The starting design is a nanobody of 116 residues, set against a tautomerase family protein from Hydrogenophaga. Every structure and binding outcome here comes from computational prediction, and none is measured.

Target: MPIIKFHVPDHPADDQALAQMADRIHEVCVGALQAQPDAIQLLIVPSRVLCGQPVYIEVLYREQPHRNAPVMAQLMQVLAAQSQAVFGATPRIRCIAVDQRLLHALH

Starting design: EVQLVESGGGLVQAGGSLGLSCSASGLTVSSAVMGWYRQAPGKQREFVARILRTGTTFYADTVKGRFTISRDNAKNTVYLQMNSLKPEDTAVYYCSSQELGRLPYWGQGTLVTVSS

In silico complex, binder last:
């Protein structure tokens, strides 16, 4: 972790723009969250919006003392800027901390 | 067809250095996330190093400060310079490429053996 899902309605974004977004987000995850590079996962999840903002970003991250409010705000600022640049929309963002002791995972 | 061909593996004494190369065809190395992984006998394949399309590099904690990933776009080749080698670095080293939205391609691997 982190795992970051962009729920996006049908929007024509080219692969170069998506690749640049992925690299920028990878950099902020390592730099700000101090994430292990191999633990970062980024997904585009196609959606049909029935109400609310069209782009929804969900961040699942492992709770750590250094991942405080300023650090998470830095991540959200990058995510919002990338959503605006690539999808033309201000996103709704939710960052959900996961307690490692309650997480069951296979690697 | 994408093809990744590793070279430069061999036998080296502890404390020594070795350079690996990965020649790519069928893709442009600057357009993919390129990386090195390794697998010791009886162990899972593990991340070693990664270079993003921007040129930003990342390393596993176990190799940080000793290994350097680099890219030569003109030769379409990725390198792994390994310094201060330890017996625990003994493994088959694999070059990988990750294009957007695709499963990764892997090379055949090159064996690195570090003797004490």
């Amino acid at each position: 972790m982190p795992i970051i899902k962009f729920h996006v309605p049908d929007h024509p974004a080219d692969d170069q723009a998506l690749a640049q977004m992925a690299d920028r987000i990878h950099e902020v995850c390592v730099g700000a969250l101090q994430a292990q590079p191999d633990a970062i996962q980024l997904l585009i999840v196609p959606s049909r919006v029935l109400c609310g903002q069209p782009v929804y970003i969900e961040v699942l991250y492992r709770e750590q003392p250094h991942r405080n409010a300023p650090v998470m705000a830095q991540l959200m600022q990058v995510l919002a800027a990338q959503s605006q640049a690539v999808f033309g929309a201000t996103p709704r963002i939710r960052c959900i901390a996961v307690d490692q002791r309650l997480l069951h995972a296979l690697h | 067809e994408v093809q990744l061909v590793e070279s430069g593996g061999g036998l080296v004494q502890a404390g020594g250095s070795l350079g690996l190369s990965c020649s790519a065809s069928g893709l442009t190395v600057s357009s993919a996330v390129m990386g090195w992984y390794r697998q010791a006998p009886g162990k899972q394949r593990e991340f070693v190093a990664r270079i993003l399309r921007t040129g930003t590099t990342f390393y596993a904690d176990t190799v940080k400060g000793r290994f350097t990933i680099s890219r030569d776009n003109a030769k379409n080749t990725v390198y792994l310079q390994m310094n201060s080698l330890k017996p625990e670095d003994t493994a088959v080293y694999y070059c990988s490429s990750q294009e957007l939205g695709r499963l990764p391609y892997w090379g055949q691997g090159t064996l690195v053996t570090v003797s004490s």

Numbering runs sequentially along each chain, not by an antibody scheme. The binder's CDR2 lies along a target helix: R53 forms a salt bridge with D23, T54 and T56 hydrogen-bond to E27, and L52 and F58 rest against H26 and its neighbors. The binder's R50 and framework residues Y37 and F47 meet the target around P37 and D38, while L100 in CDR3 reaches D15 and L18. Each round mutates the parent, the best design so far.

## Round 1: R50G and F58L

The binder's R50 hydrogen-bonds to the target's H26 and P37 backbone and pairs with D38, while F58 covers H26, E27, V30 and P37. With both replaced, the design is predicted to bind worse. It has no reliable placement on the target, and either the lost polar contacts or the lost ring could be responsible.

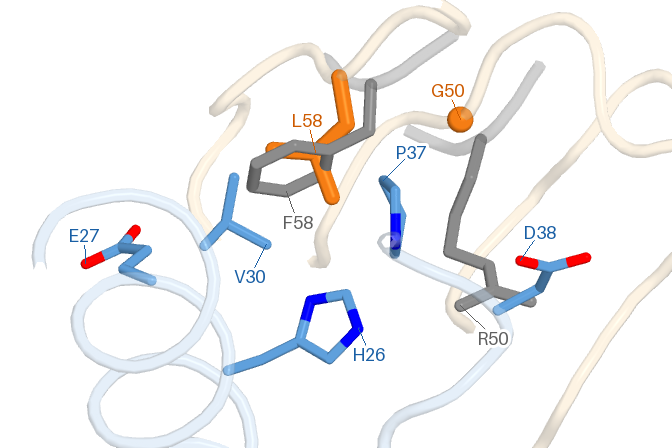
R50G and F58L near the target's H26, E27, V30, P37 and D38, with old side chains gray, new ones orange and target residues blue. The close-ups each come from a single predicted structure, whose polar contacts are dashed; the description keeps to bonds found in a majority of the models.

## Round 2: T54H and Y59S

T54 hydrogen-bonds to the target's E27, and Y59 makes no lasting contact. The prediction is about level, so the parent stays. H54 leans on D23 instead, and the binder's Y37 and R50 settle against D38 and P37 respectively, perhaps offsetting the lost bond.

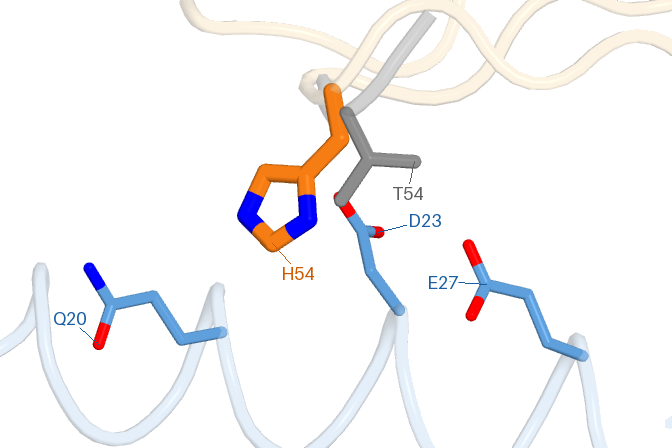
T54H with the target's Q20, D23 and E27.

## Round 3: L52F

L52 sits against D23, H26 and E27 on the target helix. The phenylalanine variant is a far poorer predicted binder. Its pose is uncertain, but a rigid ring may be too bulky for a spot so close to the helix.

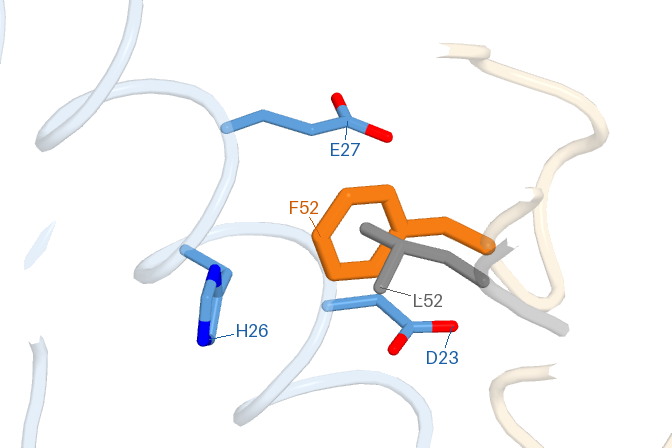
L52F beside the target's D23, H26 and E27.

## Round 4: F58L and L100F

F58 spans the target's H26, E27, V30 and P37, and L100 touches D15 and L18. This pair comes out far behind in the prediction. No dependable pose emerges, and the effects of shrinking one side chain and enlarging the other cannot be separated.

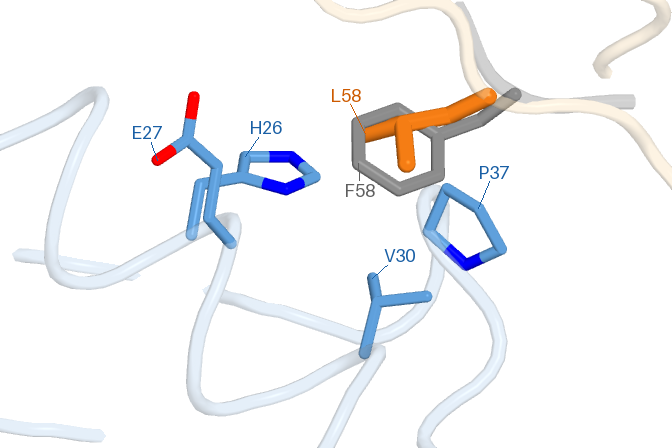
F58L with the target's H26, E27, V30 and P37.

## Round 5: F58Q

Here only F58 changes, exchanging the ring over the target's H26, E27, V30 and P37 for an amide. The design is predicted to bind much worse. The model cannot place it firmly; a flexible, polar side chain is probably a poor cover for valine and proline.

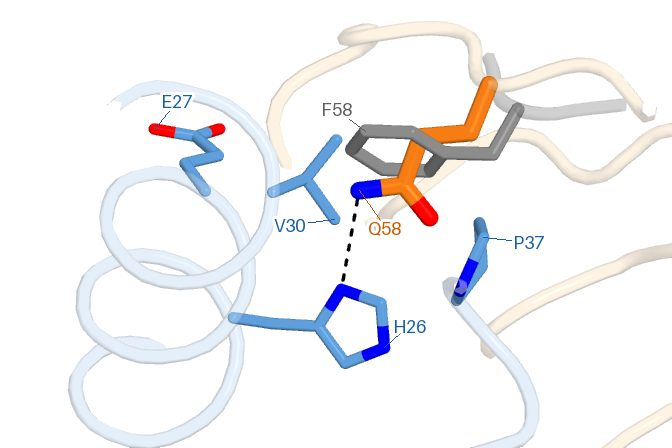
F58Q near the target's H26, E27, V30 and P37.

## Round 6: T54S and R102S

T54 bonds to the target's E27, whereas R102 in CDR3 has no persistent partner. The variant comes out behind in the prediction. Its pose is unresolved, and since serine keeps the hydroxyl, the parent's contacts offer no clear explanation.

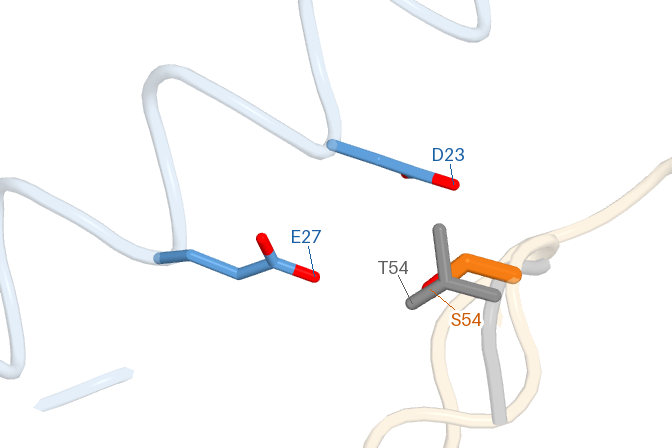
T54S beside the target's D23 and E27.

## Round 7: R53L and Y59F

R53 lies against the target's A19 and holds D23 through a salt bridge and a backbone hydrogen bond; Y59 has no regular contact. The result is a much poorer predicted binder, without a trustworthy pose. Leucine's inability to pair with D23 is the likelier cause, though Y59F may contribute.

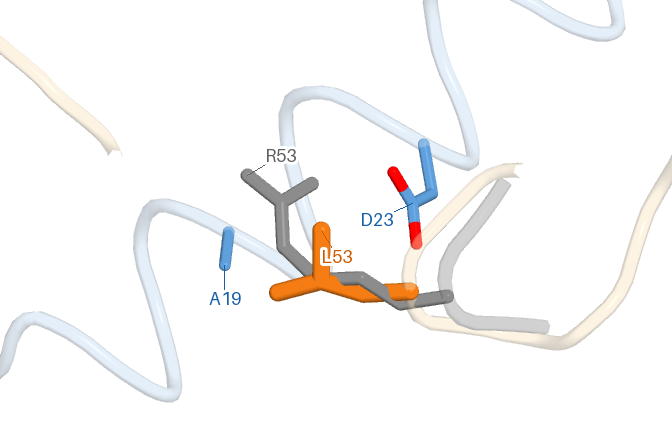
R53L with the target's A19 and D23.

## Round 8: R50G and F58K

These mutations remove R50's bonds to the target's H26, P37 and D38, and put a charged chain where F58 covers V30 and its neighbors. In the prediction, the design falls far behind. Its placement is uncertain. Lysine probably suits that partly nonpolar patch poorly, but the glycine confounds the comparison.

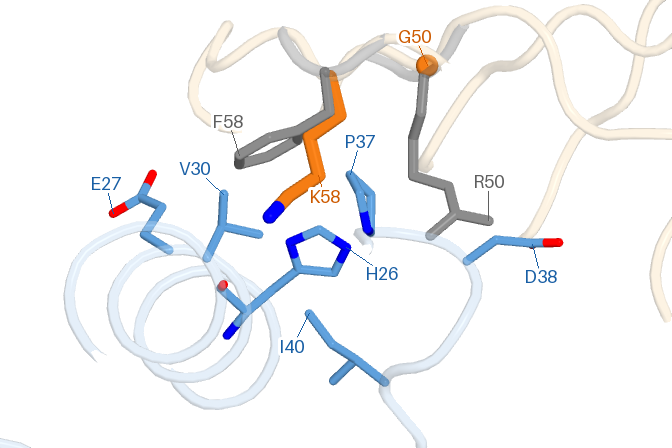
R50G and F58K overlaid on the parent's pose, with the target's H26, E27, V30, P37, D38 and I40.

## Round 9: L100I

L100 touches the target's D15 and L18. With isoleucine there, the design is predicted to bind better and becomes the parent. I100 keeps those contacts and adds A19, suggesting that branching closer to the backbone fits this stretch of helix more snugly.

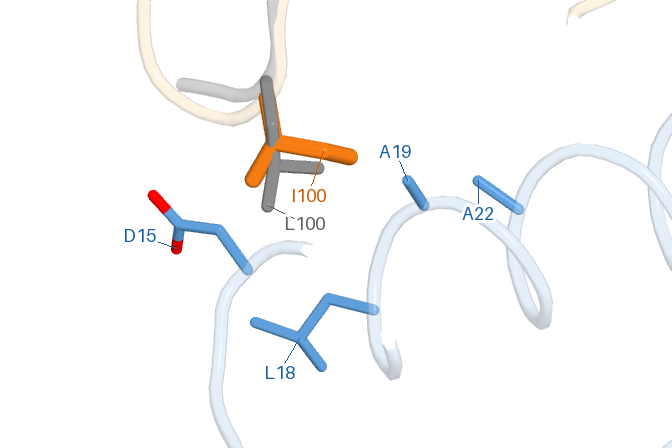
L100I among the target's D15, L18, A19 and A22.

## Round 10: R53H

R53 rests on the target's A19 and D23, with a salt bridge and backbone hydrogen bond to the latter. Histidine leaves predicted binding essentially unchanged, and the parent stands. H53 replaces the salt bridge with a hydrogen bond and keeps the other contacts, although the binder's L52 and T54 lose touch with E27. A full positive charge appears dispensable here.

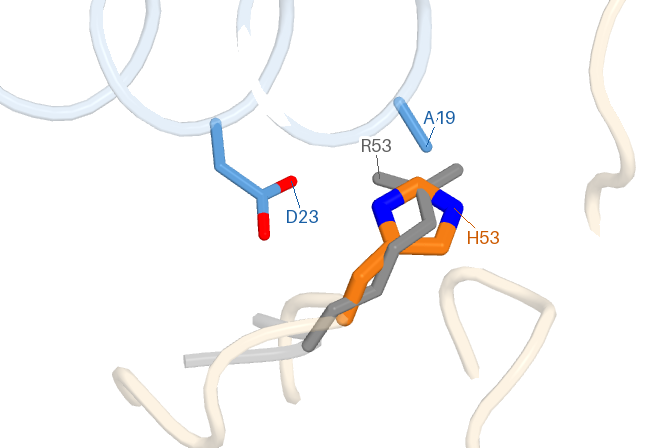
R53H beside the target's A19 and D23.

## Round 11: F58Q

Glutamine again replaces the ring over the target's H26, E27, V30 and P37, now alongside I100. The design comes out far behind in the prediction. With no settled pose once more, the gain in CDR3 evidently cannot make up for the ring.

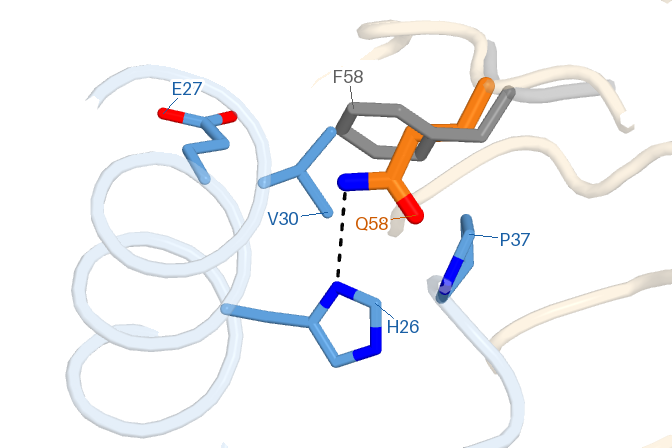
F58Q with the target's H26, E27, V30 and P37.

## Round 12: L52F

The leucine against the target's D23, H26 and E27 becomes phenylalanine, this time with I100 present. Predicted binding is far worse. The pose is again indeterminate, consistent with limited room at this position.

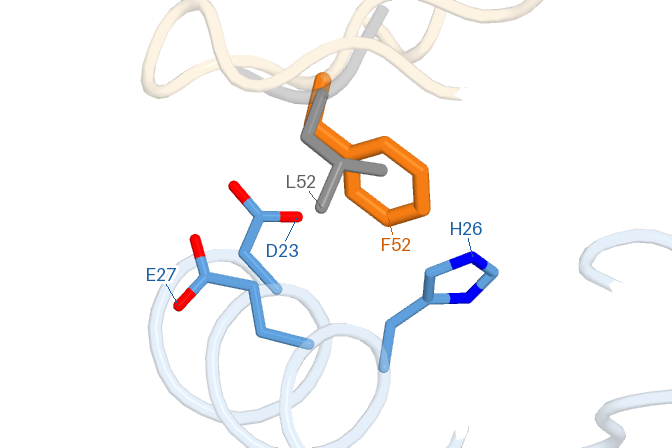
L52F near the target's D23, H26 and E27.

## Round 13: R53Y and T54V

R53 pairs with the target's D23, and T54 bonds to E27. Changing both gives a poorer predicted binder. Y53 touches A19, A22 and D23, and V54 also touches D23, but both hydrogen-bond to it only through backbone. The binder's R50 loses its H26 bond, and L52 leaves E27. Added packing seemingly fails to repay the lost polar interactions.

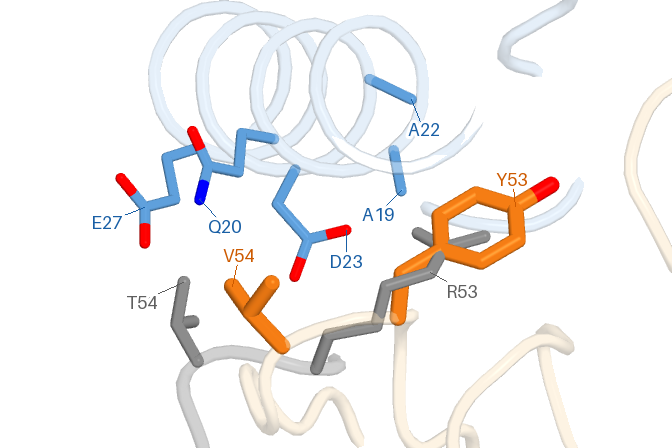
R53Y and T54V with the target's A19, Q20, A22, D23 and E27.

## Round 14: R53M

Methionine takes the place of the arginine that lies along the target's A19 and pairs with D23. This variant is predicted to bind much worse and cannot be placed reliably. Methionine is also long and flexible, so the missing polar end is probably what matters.

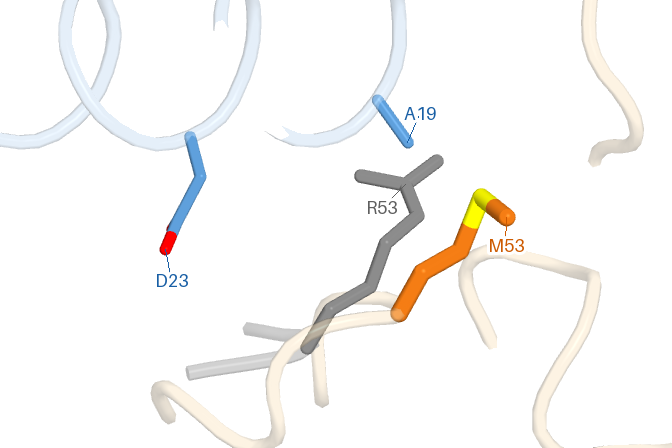
R53M beside the target's A19 and D23.

## Round 15: R50E

In the current parent, R50 hydrogen-bonds to the target's H26 and P37 backbone and touches D38 without a salt bridge. The charge reversal comes out ahead in the prediction and is carried forward. E50 bonds to H26 and lies against it, giving up P37 and D38. A shorter side chain that accepts hydrogen bonds may be a better partner for the histidine.

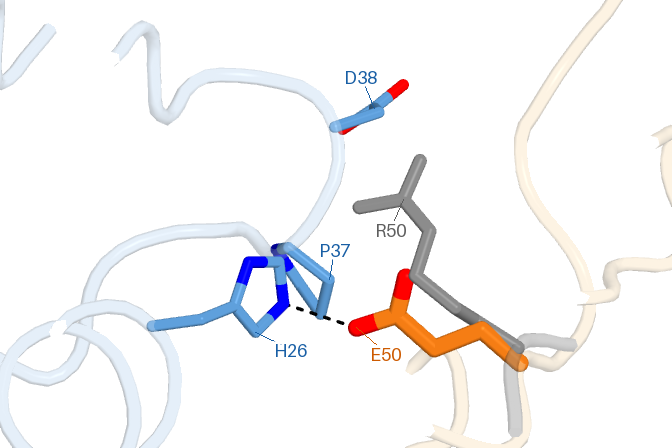
R50E with the target's H26, P37 and D38.

## Round 16: R53H and T54S

R53 again holds the target's D23 by a salt bridge, and T54 bonds to E27. Together these mutations make a better predicted binder, the new parent. H53 hydrogen-bonds to D23 and still touches A19, while S54 makes a backbone hydrogen bond with D23. The binder's L52 loses E27, and F58 loses P37. Neither mutation brought a gain earlier, so the benefit may depend on their pairing or on E50.

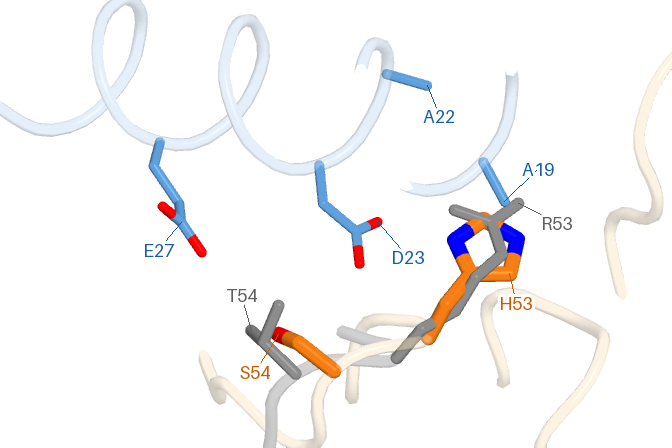
R53H and T54S among the target's A19, A22, D23 and E27.

## Round 17: F58Y

F58 now rests on the target's H26, E27 and V30. Adding a hydroxyl makes little difference to the prediction, so phenylalanine stays. Y58 touches H26, V30 and P37 but not E27, and the binder's E50 no longer lies against H26. Keeping the aromatic ring seems to be enough.

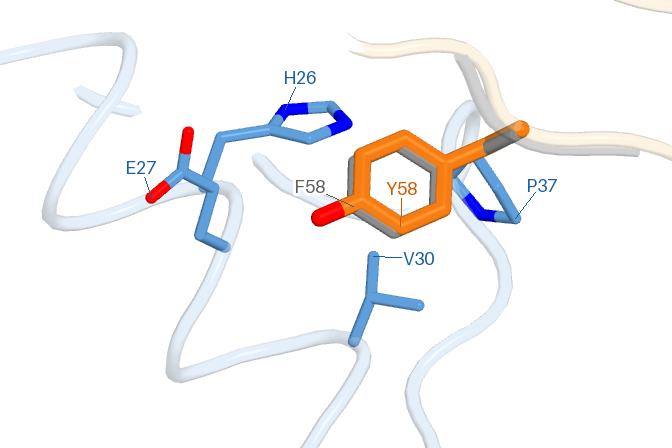
F58Y near the target's H26, E27, V30 and P37.

## Round 18: L52Y and T56S

L52 contacts the target's D23 and H26, and T56 both touches and hydrogen-bonds to E27. The variant is a far poorer predicted binder, with no credible pose. The L52F results point toward the ring, although losing threonine's methyl group could also matter.

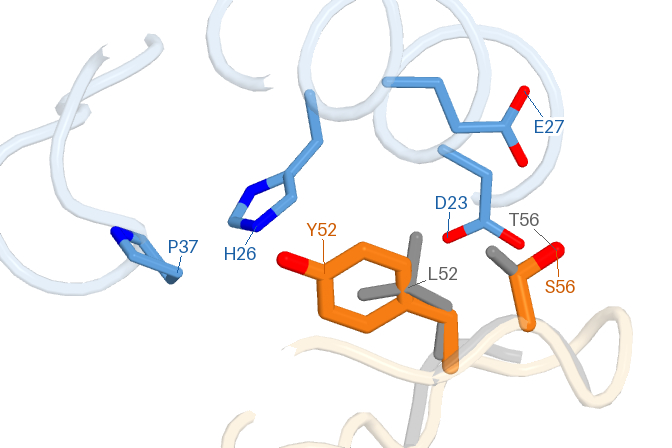
L52Y and T56S overlaid on the parent's pose, with the target's D23, H26, E27 and P37.

## Round 19: E50Q and S54N

E50 lies against the target's H26 and bonds to it, while S54 has a backbone hydrogen bond with D23. The two amides come out ahead in the prediction, and both are kept. Q50 retains the H26 bond. N54 keeps the backbone bond, touches D23 and restores a hydrogen bond to E27, and the binder's F58 regains P37. Bridging the two acids may help, as may removing a negative charge near an acidic surface; the pair does not show which.

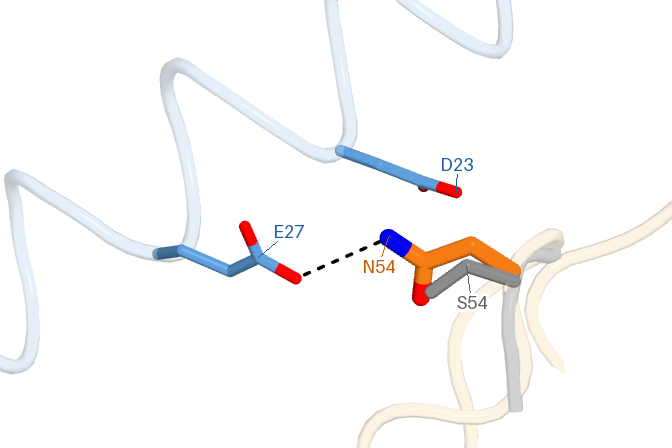
S54N with the target's D23 and E27.

## What this target wants

The best design overall carries R50Q, R53H, T54N and L100I. It is predicted to bind far better than the start, and its modelled interface is confident.

Final design: EVQLVESGGGLVQAGGSLGLSCSASGLTVSSAVMGWYRQAPGKQREFVAQILHNGTTFYADTVKGRFTISRDNAKNTVYLQMNSLKPEDTAVYYCSSQEIGRLPYWGQGTLVTVSS

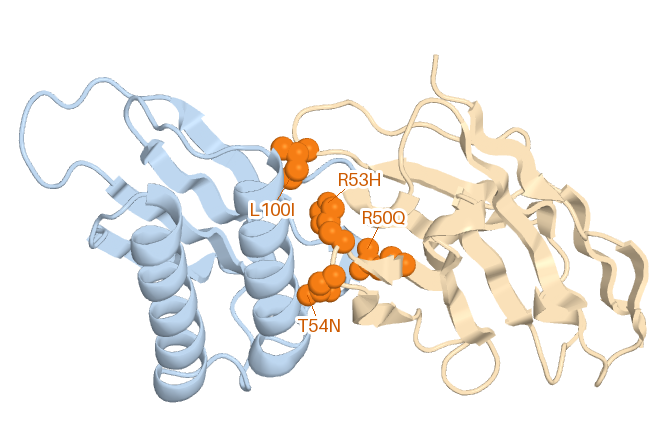
The whole final complex, with the target pale blue, the binder pale orange and side chains that differ from the start as orange spheres.

The predictions favor a CDR2 that meets the target's acidic helix face with polar groups while covering the adjacent nonpolar surface. At binder position 53 they favor a side chain that bonds to D23, either histidine or arginine. Position 50 does well with glutamine or glutamate bonding to H26, and needs no salt bridge to D38. Asparagine at 54 links D23 and E27, though its contribution is never isolated, and T56 also holds E27.

For packing, the predictions favor leucine at 52 against D23 and H26, phenylalanine or tyrosine at 58 over H26, V30 and P37, and isoleucine at 100 against D15, L18 and A19. Framework F47 stays against P37 and D38 but is untested. The changes to avoid, by these predictions, are an aromatic ring at 52, a nonpolar side chain at 53 and loss of the ring at 58.